# An antibody Fv against a DUF2283 domain-containing protein

The target was a DUF2283 domain-containing protein from a marine sediment metagenome.

Target sequence (residues unprefixed): MIKHVEYDRKANAIYIYFSDKAVAHTKKLDDMRYIDYDSEDAIVGVELLRVNDAVITDNLPNRAEIERALANKGIRAYA

Starting Fv (heavy chain H:, light chain L:, each numbered sequentially): VH: DVQLQESGPGLVKPSQSLSLTCSVTGYEINRIHFWSWIRQFPGNKLEWMGYIIVGDDTDFNPSLKSRFSITRDTSKNQFFLKLNSVTTEDTATYYCTRIQFGSYAMDFWGQGTSVTVSS VL: DIQLTQTTSSLSASLGDRVTISCRASQDISNELNWYQQKPDGTVKLLIYYASKLYSGVPSRFTASGSGRDYSLAISNLEQEDIATYFCQQYNGDVLTFGGGTKLEIK

Predicted complex (target, then binder):
């Protein structure tokens, strides 16, 4: 469940928060997409870079929820 | 744990360039957070100098004009400051920091490095 | 540039006291203000972000409040480790600026 979405148009980036827990490790999907996990391997957040063109949502956790959040911000998403 | 450490010369002559390195461990610098230089003058006044973000875009304090630049080397997980044409007024302790995305809070600081500009 | 004024440059208090440090902005900054602690050895740590939110790992005896132009940091049950200079910083403007600092001493 998404708690909060931080979008900075100048930085061209979005961080999607799922919890307030500390980040213990990170999975790099590619240079534009990272998934942060807590020490119990629960999702903390999703980091999306260079979002002004489009965001690839393949392999993102809670993909449908994220796609709706991106759409609410006017950001295009692809599979 | 995220750690930042400044390195570089402690003494620079007027009119020369100051170059400093910030070495980062525990976090990749090519991610969402910003990487920044702060300096503290004698008398404790803090001044934000500028930051670099993913994609190598930068933003600088206008007080530094064209004298200041920030670059980075993501393969070494380091970022750099260069300040040209220094004067004694550039004598300060220089800190590198991480600026947290969203809150613009400097959540990690290096220990600081003292730089004196003197003939 | 948005100026931040910490009117009190130095204050003294006793262990166990509560102190309040003020920061006033030259214009409304909409809670876009952070607080830092600088120890005598130069080590700097973030305490508070977005005017009132406690940074992870910071003791709950640190609290902060404010709105508009006027912000404050309060420290309850002062401990020896609280000897430091405290700075506010805003990010409402394009240029990040700091207050002049308030040095806390324990007598």
């Amino acid at each position: 469940m998404i708690k909060h979405v931080e979008y900075d148009r100048k930085a061209n980036a979005i961080y999607i928060y799922f919890s307030d827990k500390a980040v213990a490790h990170t999975k790099k999907l590619d240079d534009m997409r990272y998934i942060d996990y807590d020490s119990e391997d629960a999702i903390v957040g999703v980091e999306l870079l260079r979002v002004n063109d489009a965001v690839i949502t393949d392999n993102l956790p809670n993909r449908a929820e994220i796609e709706r959040a991106l759409a609410n911000k006017g950001i295009r998403a692809y599979a | 744990d995220v750690q930042l450490q400044e390195s570089g010369p402690g003494l620079v002559k007027p009119s020369q360039s100051l170059s400093l390195t910030c070495s980062v461990t525990g976090y990749e610098i090519n991610r969402i957070h910003f990487w920044s230089w702060i300096r503290q003058f004698p008398g404790n006044k803090l001044e934000w100098m500028g930051y670099i973000i993913v994609g190598d875009d930068t933003d600088f304090n206008p007080s530094l004009k064209s004298r200041f630049s920030i670059t980075r080397d993501t393969s070494k997980n380091q970022f750099f400051l260069k300040l040209n044409s220094v004067t004694t007024e550039d004598t300060a302790t220089y800190y590198c920091t991480r600026i947290q995305f969203g809150s613009y809070a400097m959540d990690f600081w290096g220990q600081g490095t003292s730089v004196t500009v003197s003939s | 540039d948005i100026q931040l004024t910490q009117t009190t440059s130095s204050l003294s208090a006793s262990l166990g006291d509560r102190v309040t440090i003020s920061c006033r902005a030259s214009q409304d900054i909409s809670n876009e203000l952070n607080w830092y602690q600088q120890k005598p050895d130069g080590t700097v740590k973030l305490l508070i972000y977005y005017a009132s939110k406690l940074y992870s790992g910071v003791p709950s005896r640190f609290t902060a409040s404010g709105s508009g132009r006027d912000y404050s940091l309060a420290i309850s049950n002062l401990e020896q480790e609280d000897i430091a200079t405290y700075f506010c910083q805003q990010y409402n403007g394009d240029v990040l600026t700091f207050g002049g600092g308030t040095k806390l001493e324990i007598k």

All structures and effects described here were predicted by computation, and none was measured in an experiment.

## The heavy-chain loops and the target's strands

The first candidate, H:F101H in CDR-H3, was predicted to bind much worse than the starting design. The phenylalanine had lain against E6, D8, A13, I14 and Y15, whereas histidine reached only Y15. Contacts were also lost from H:I32 to Y15 and L49, and from H:V54 to L49. The smaller, more polar ring probably filled this site poorly.

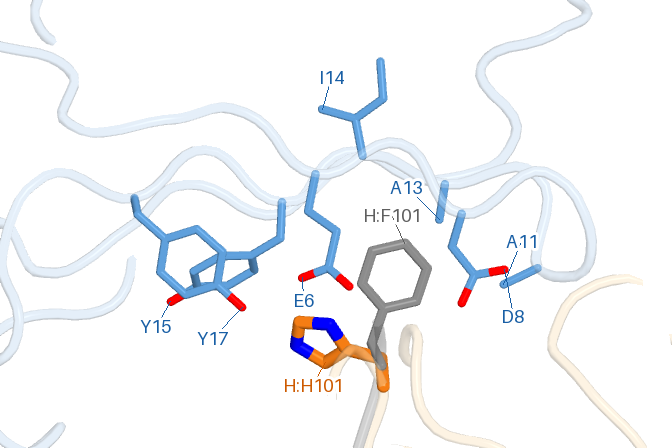
H:F101H near E6, D8, A13, I14 and Y15, with the old side chain gray, the new one orange and target residues blue. Here and below, any dashes link polar atoms that lie close in one sampled model; a bond that most other predictions lack is treated as absent in the text.

In CDR-H2, H:G55K was predicted to be neutral. Glycine had only grazed R50, and lysine did the same, adding length and charge without finding a partner. The starting design remained the current lead.

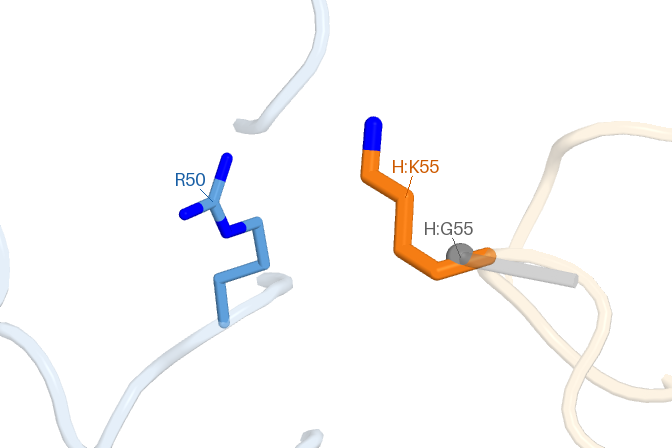
H:G55K beside target residue R50.

Predicted binding was weaker with H:R31H+H:I32H in CDR-H1. The arginine had formed salt bridges with D36 and E47, hydrogen-bonded to T26 and leaned on Y34. The isoleucine had packed against A13, Y15, E47 and L49, with a backbone hydrogen bond to E47.

With the histidines the pose shifted: H:H31 touched V23, while H:H32 met Y15 and hydrogen-bonded to Y17. CDR-H2 traded contacts with K10 and A11 for others with Y34, E47 and R50. The new arrangement apparently did not make up for the old, though neither edit could be blamed alone.

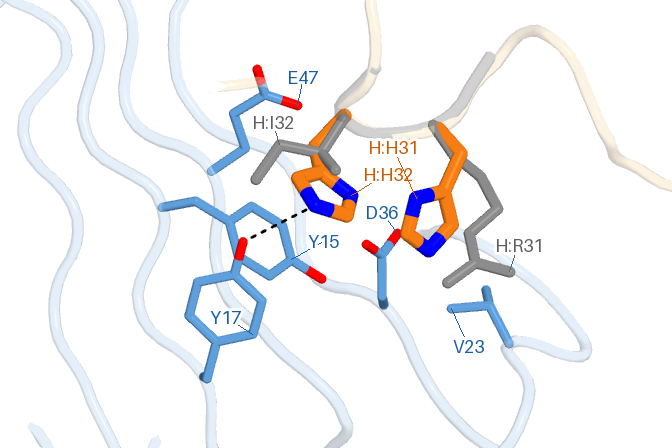
H:R31H+H:I32H with Y15, Y17, V23, D36 and E47, the old binder overlaid on the new pose.

## The light chain and CDR-H3

L:E32K, in CDR-L1, was predicted to stabilize the complex and was carried forward in the current lead. Neither residue touched the target consistently, so direct contacts did not explain the gain. The charge reversal may have suited a target face bearing several acidic residues.

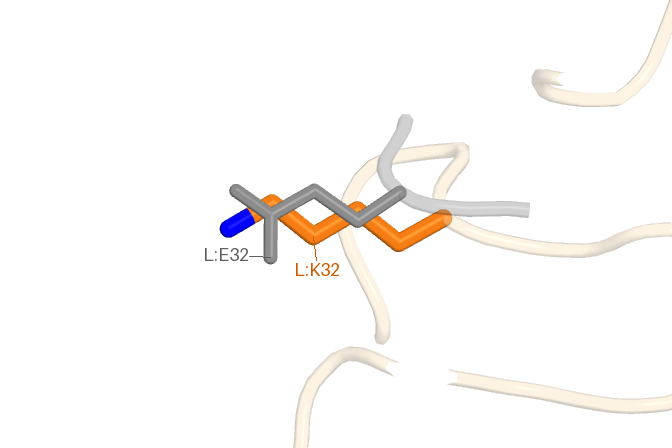
L:E32K, with no target residue close enough to be drawn.

H:G102N was predicted to be deleterious. Asparagine turned a glancing contact with E6 into a hydrogen bond, but H:I32 lost its packing against Y15. Glycine's small size or backbone freedom may have mattered more to CDR-H3 than an extra polar contact.

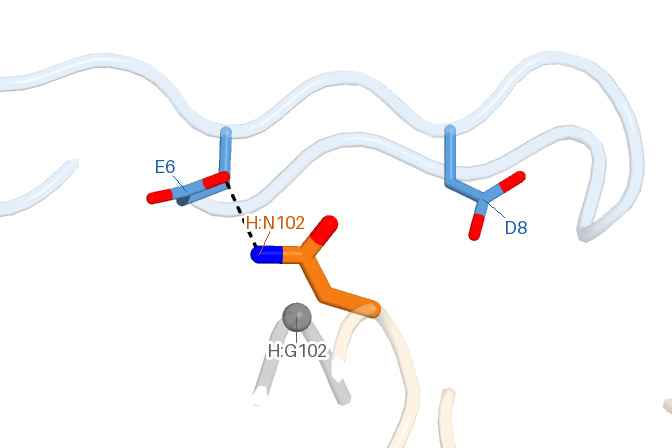
H:G102N near E6 and D8.

With H:F101W, predicted binding was much weaker. Tryptophan retained E6, D8 and Y15 but lost A13. Elsewhere, H:N30 gained a hydrogen bond to the backbone of D31 and H:V54 met R50, while the bond from H:R31 to T26 disappeared. The larger ring probably could not settle as closely as phenylalanine.

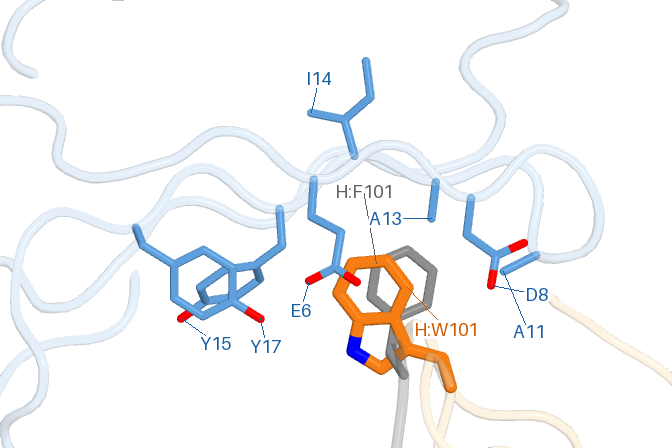
H:F101W among E6, D8, A13 and Y15.

## CDR-H1 and the neighboring aromatic site

The candidate carrying H:I32N was predicted to bind far worse. In the current lead, isoleucine contacted A13, I14, Y15, E47 and L49. Asparagine kept only E47, including the backbone hydrogen bond. Because that bond survived, the penalty most likely came from placing a polar amide on a largely nonpolar patch.

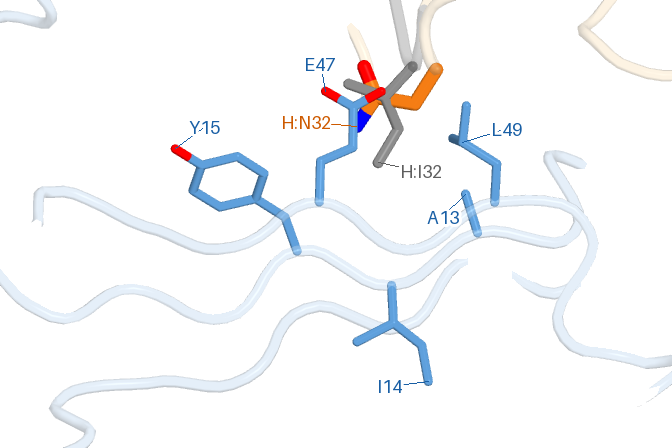
H:I32N with A13, I14, Y15, E47 and L49.

H:R31Q+H:F101N was predicted to destabilize the complex severely. The pair removed the charge that engaged D36 and E47 along with the ring that covered A13 and Y15. No reliable pose emerged, so new contacts could not be assigned. The earlier sensitivity of H:F101 made its loss a plausible cause, but the edits were not separated.

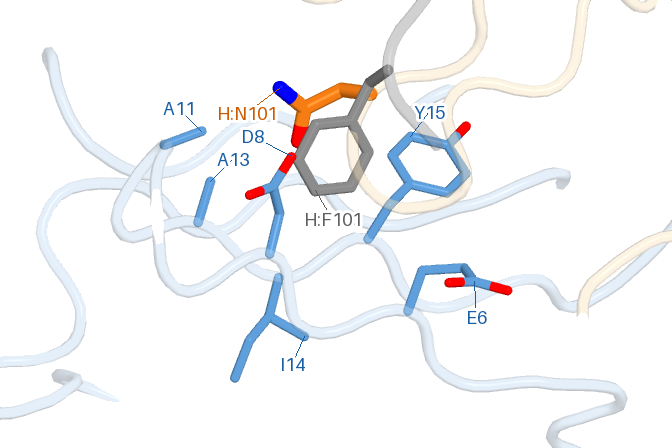
H:F101N with E6, D8, A11, A13, I14 and Y15.

H:N30E+H:R31G left predicted binding about the same and was not kept. Glutamate, like the asparagine before it, only brushed Y34 and L49, and it also came near K28. Glycine gave up the arginine's salt bridges, packing and hydrogen bond, while H:Y27 gained a hydrogen bond to E47. The salt bridges were thus dispensable in this combination, perhaps because the new bond compensated.

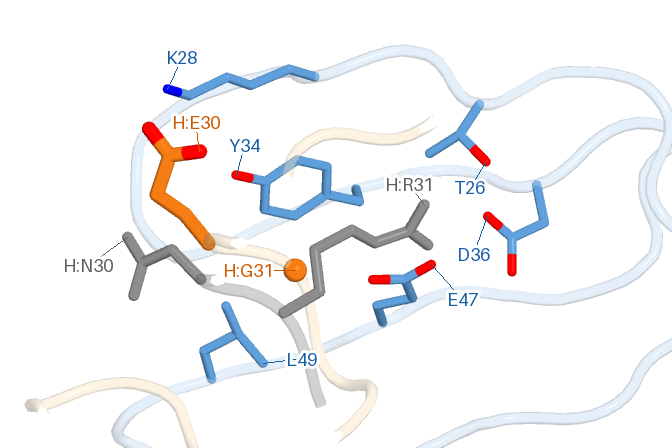
H:N30E+H:R31G near T26, K28, Y34, D36, E47 and L49.

Predicted binding weakened with H:N30S+H:I32L. Serine remained peripheral, grazing L49 but no longer Y34. Leucine preserved the contacts with Y15, E47 and L49 and the backbone hydrogen bond, yet missed A13 and I14. This suggested that isoleucine's branching mattered as well as its hydrophobicity, although the serine may have contributed.

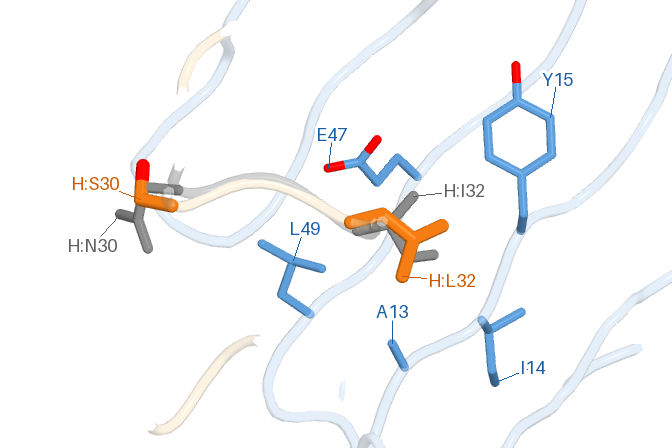
H:N30S+H:I32L with A13, I14, Y15, E47 and L49.

H:G101 was introduced by the edit H:F101G, which was predicted to be strongly deleterious. It removed the whole side chain that had rested on E6, D8, A13 and Y15, and the model found no dependable binding arrangement. Together with the histidine and tryptophan results, this pointed to the phenyl ring as a closely fitted anchor.

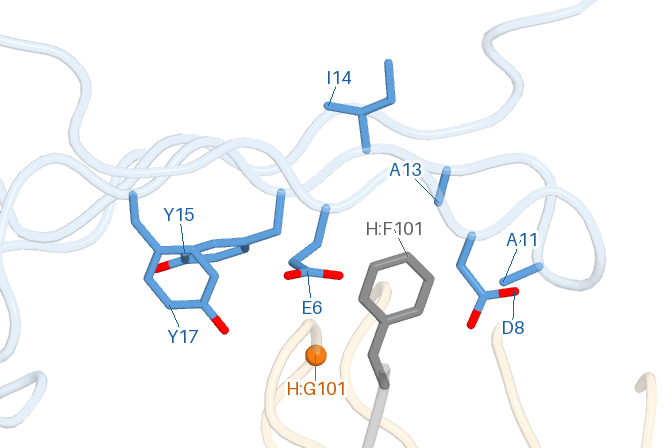
H:F101G with E6, D8, A13, I14 and Y15.

## Around L49 and the K10–A11 loop

H:V54M, in CDR-H2, made no appreciable difference to predicted binding and was set aside. Methionine packed against L49 as valine had, so either nonpolar side chain seemed adequate. The hydrogen bond from H:R31 to T26 was lost without evident cost.

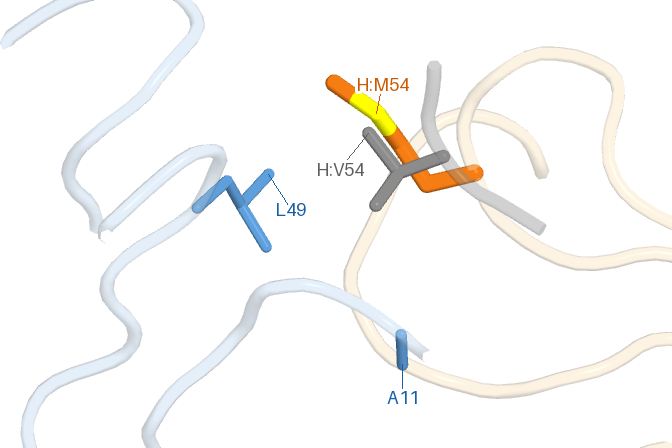
H:V54M near A11 and L49.

The candidate with H:I53A+H:D57Y was predicted to bind better and became the current lead. Alanine retained only a faint contact with A11, where isoleucine had packed, and H:R31 again lost its bond to T26. Tyrosine, however, lay against K10, which aspartate had scarcely reached. An aromatic ring can pack along lysine's hydrocarbon chain, a plausible source of the gain, but neither edit was tried alone.

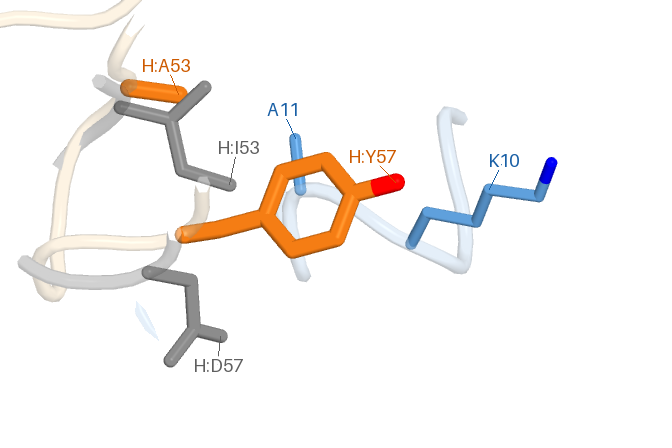
H:I53A+H:D57Y beside K10 and A11.

H:F34G, in CDR-H1, was predicted to be neutral and was not carried forward. Glycine lost the phenylalanine's contact with A11, and H:Y104 in CDR-H3 no longer hydrogen-bonded to D8. Neither interaction appeared essential in this candidate.

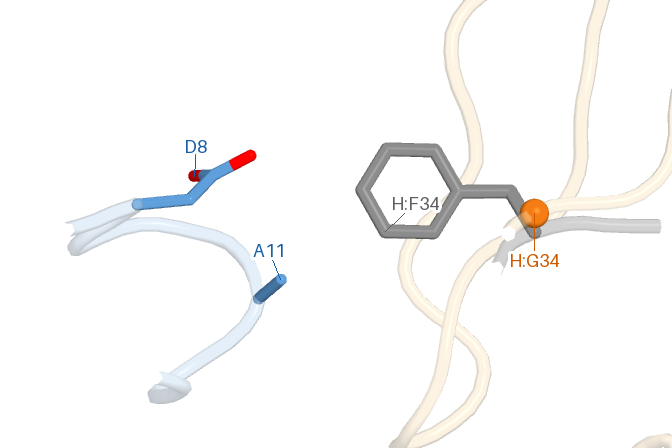
H:F34G with D8 and A11.

At the same position, H:F34A was predicted to destabilize the complex. It too lost the packing on A11 and the bond between H:Y104 and D8. The contacts therefore did not explain why alanine fared worse than glycine, and H:F34 stayed.

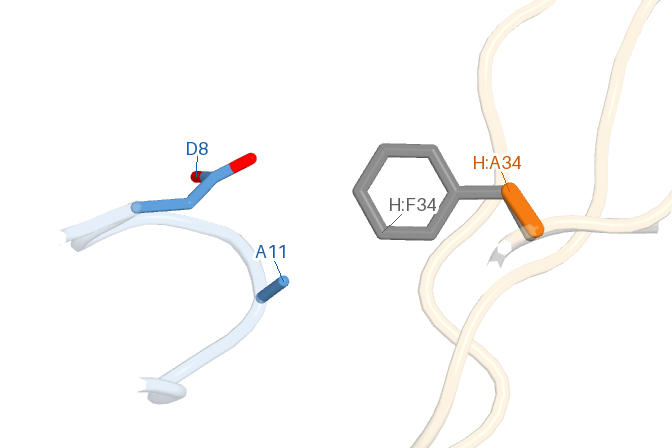
H:F34A with D8 and A11.

Predicted binding was stronger with H:G55N, which was kept. Glycine had made no lasting contact in the current lead, whereas asparagine packed against A11 and hydrogen-bonded to the backbone of K10 and A11. Its short amide seemed well matched to the loop's exposed peptide groups. Lysine had made no such bonds here, although it was tried before the neighboring CDR-H2 edits.

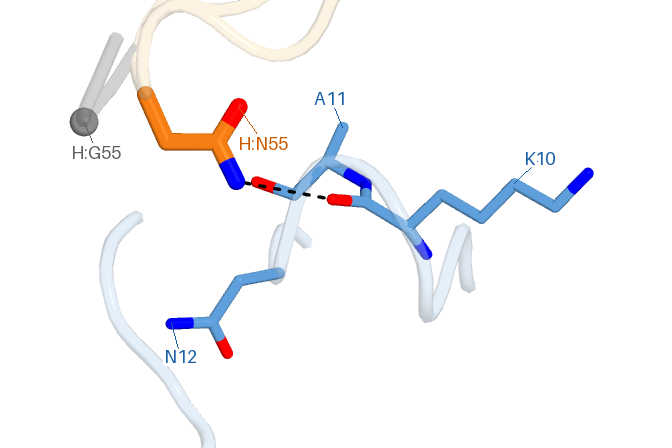
H:G55N beside K10, A11 and N12.

## The interface as a whole

The best design combined L:E32K+H:I53A+H:D57Y+H:G55N. It had a confidently modelled interface and was predicted to bind far better than the starting Fv.

Final sequence: VH: DVQLQESGPGLVKPSQSLSLTCSVTGYEINRIHFWSWIRQFPGNKLEWMGYIAVNDYTDFNPSLKSRFSITRDTSKNQFFLKLNSVTTEDTATYYCTRIQFGSYAMDFWGQGTSVTVSS VL: DIQLTQTTSSLSASLGDRVTISCRASQDISNKLNWYQQKPDGTVKLLIYYASKLYSGVPSRFTASGSGRDYSLAISNLEQEDIATYFCQQYNGDVLTFGGGTKLEIK

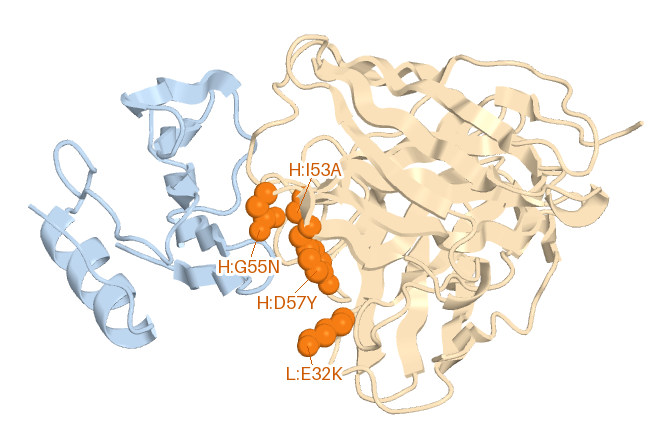
The final complex, with the target pale blue, the binder pale orange and side chains that differ from the start shown as orange spheres.

The predictions favored two nonpolar anchors on the target's strands: phenylalanine at H:101 against E6, D8, A13, I14 and Y15, and isoleucine at H:32 against A13, I14, Y15, E47 and L49. At the K10–A11 loop, they favored asparagine at H:55 to bond with the backbone, and tyrosine at H:57, paired with alanine at H:53, to pack on K10. Away from direct contact, lysine was preferred to glutamate at L:32.

Other positions allowed more latitude. Valine or methionine at H:54 could cover L49, and the salt bridges from H:R31 to D36 and E47 could be given up in at least one combination.

The changes to avoid, on these predictions, were smaller, larger or more polar replacements for the anchors, asparagine in place of H:G102, and alanine in place of H:F34. New hydrogen bonds were favored where they left the packing around A13 and Y15 intact.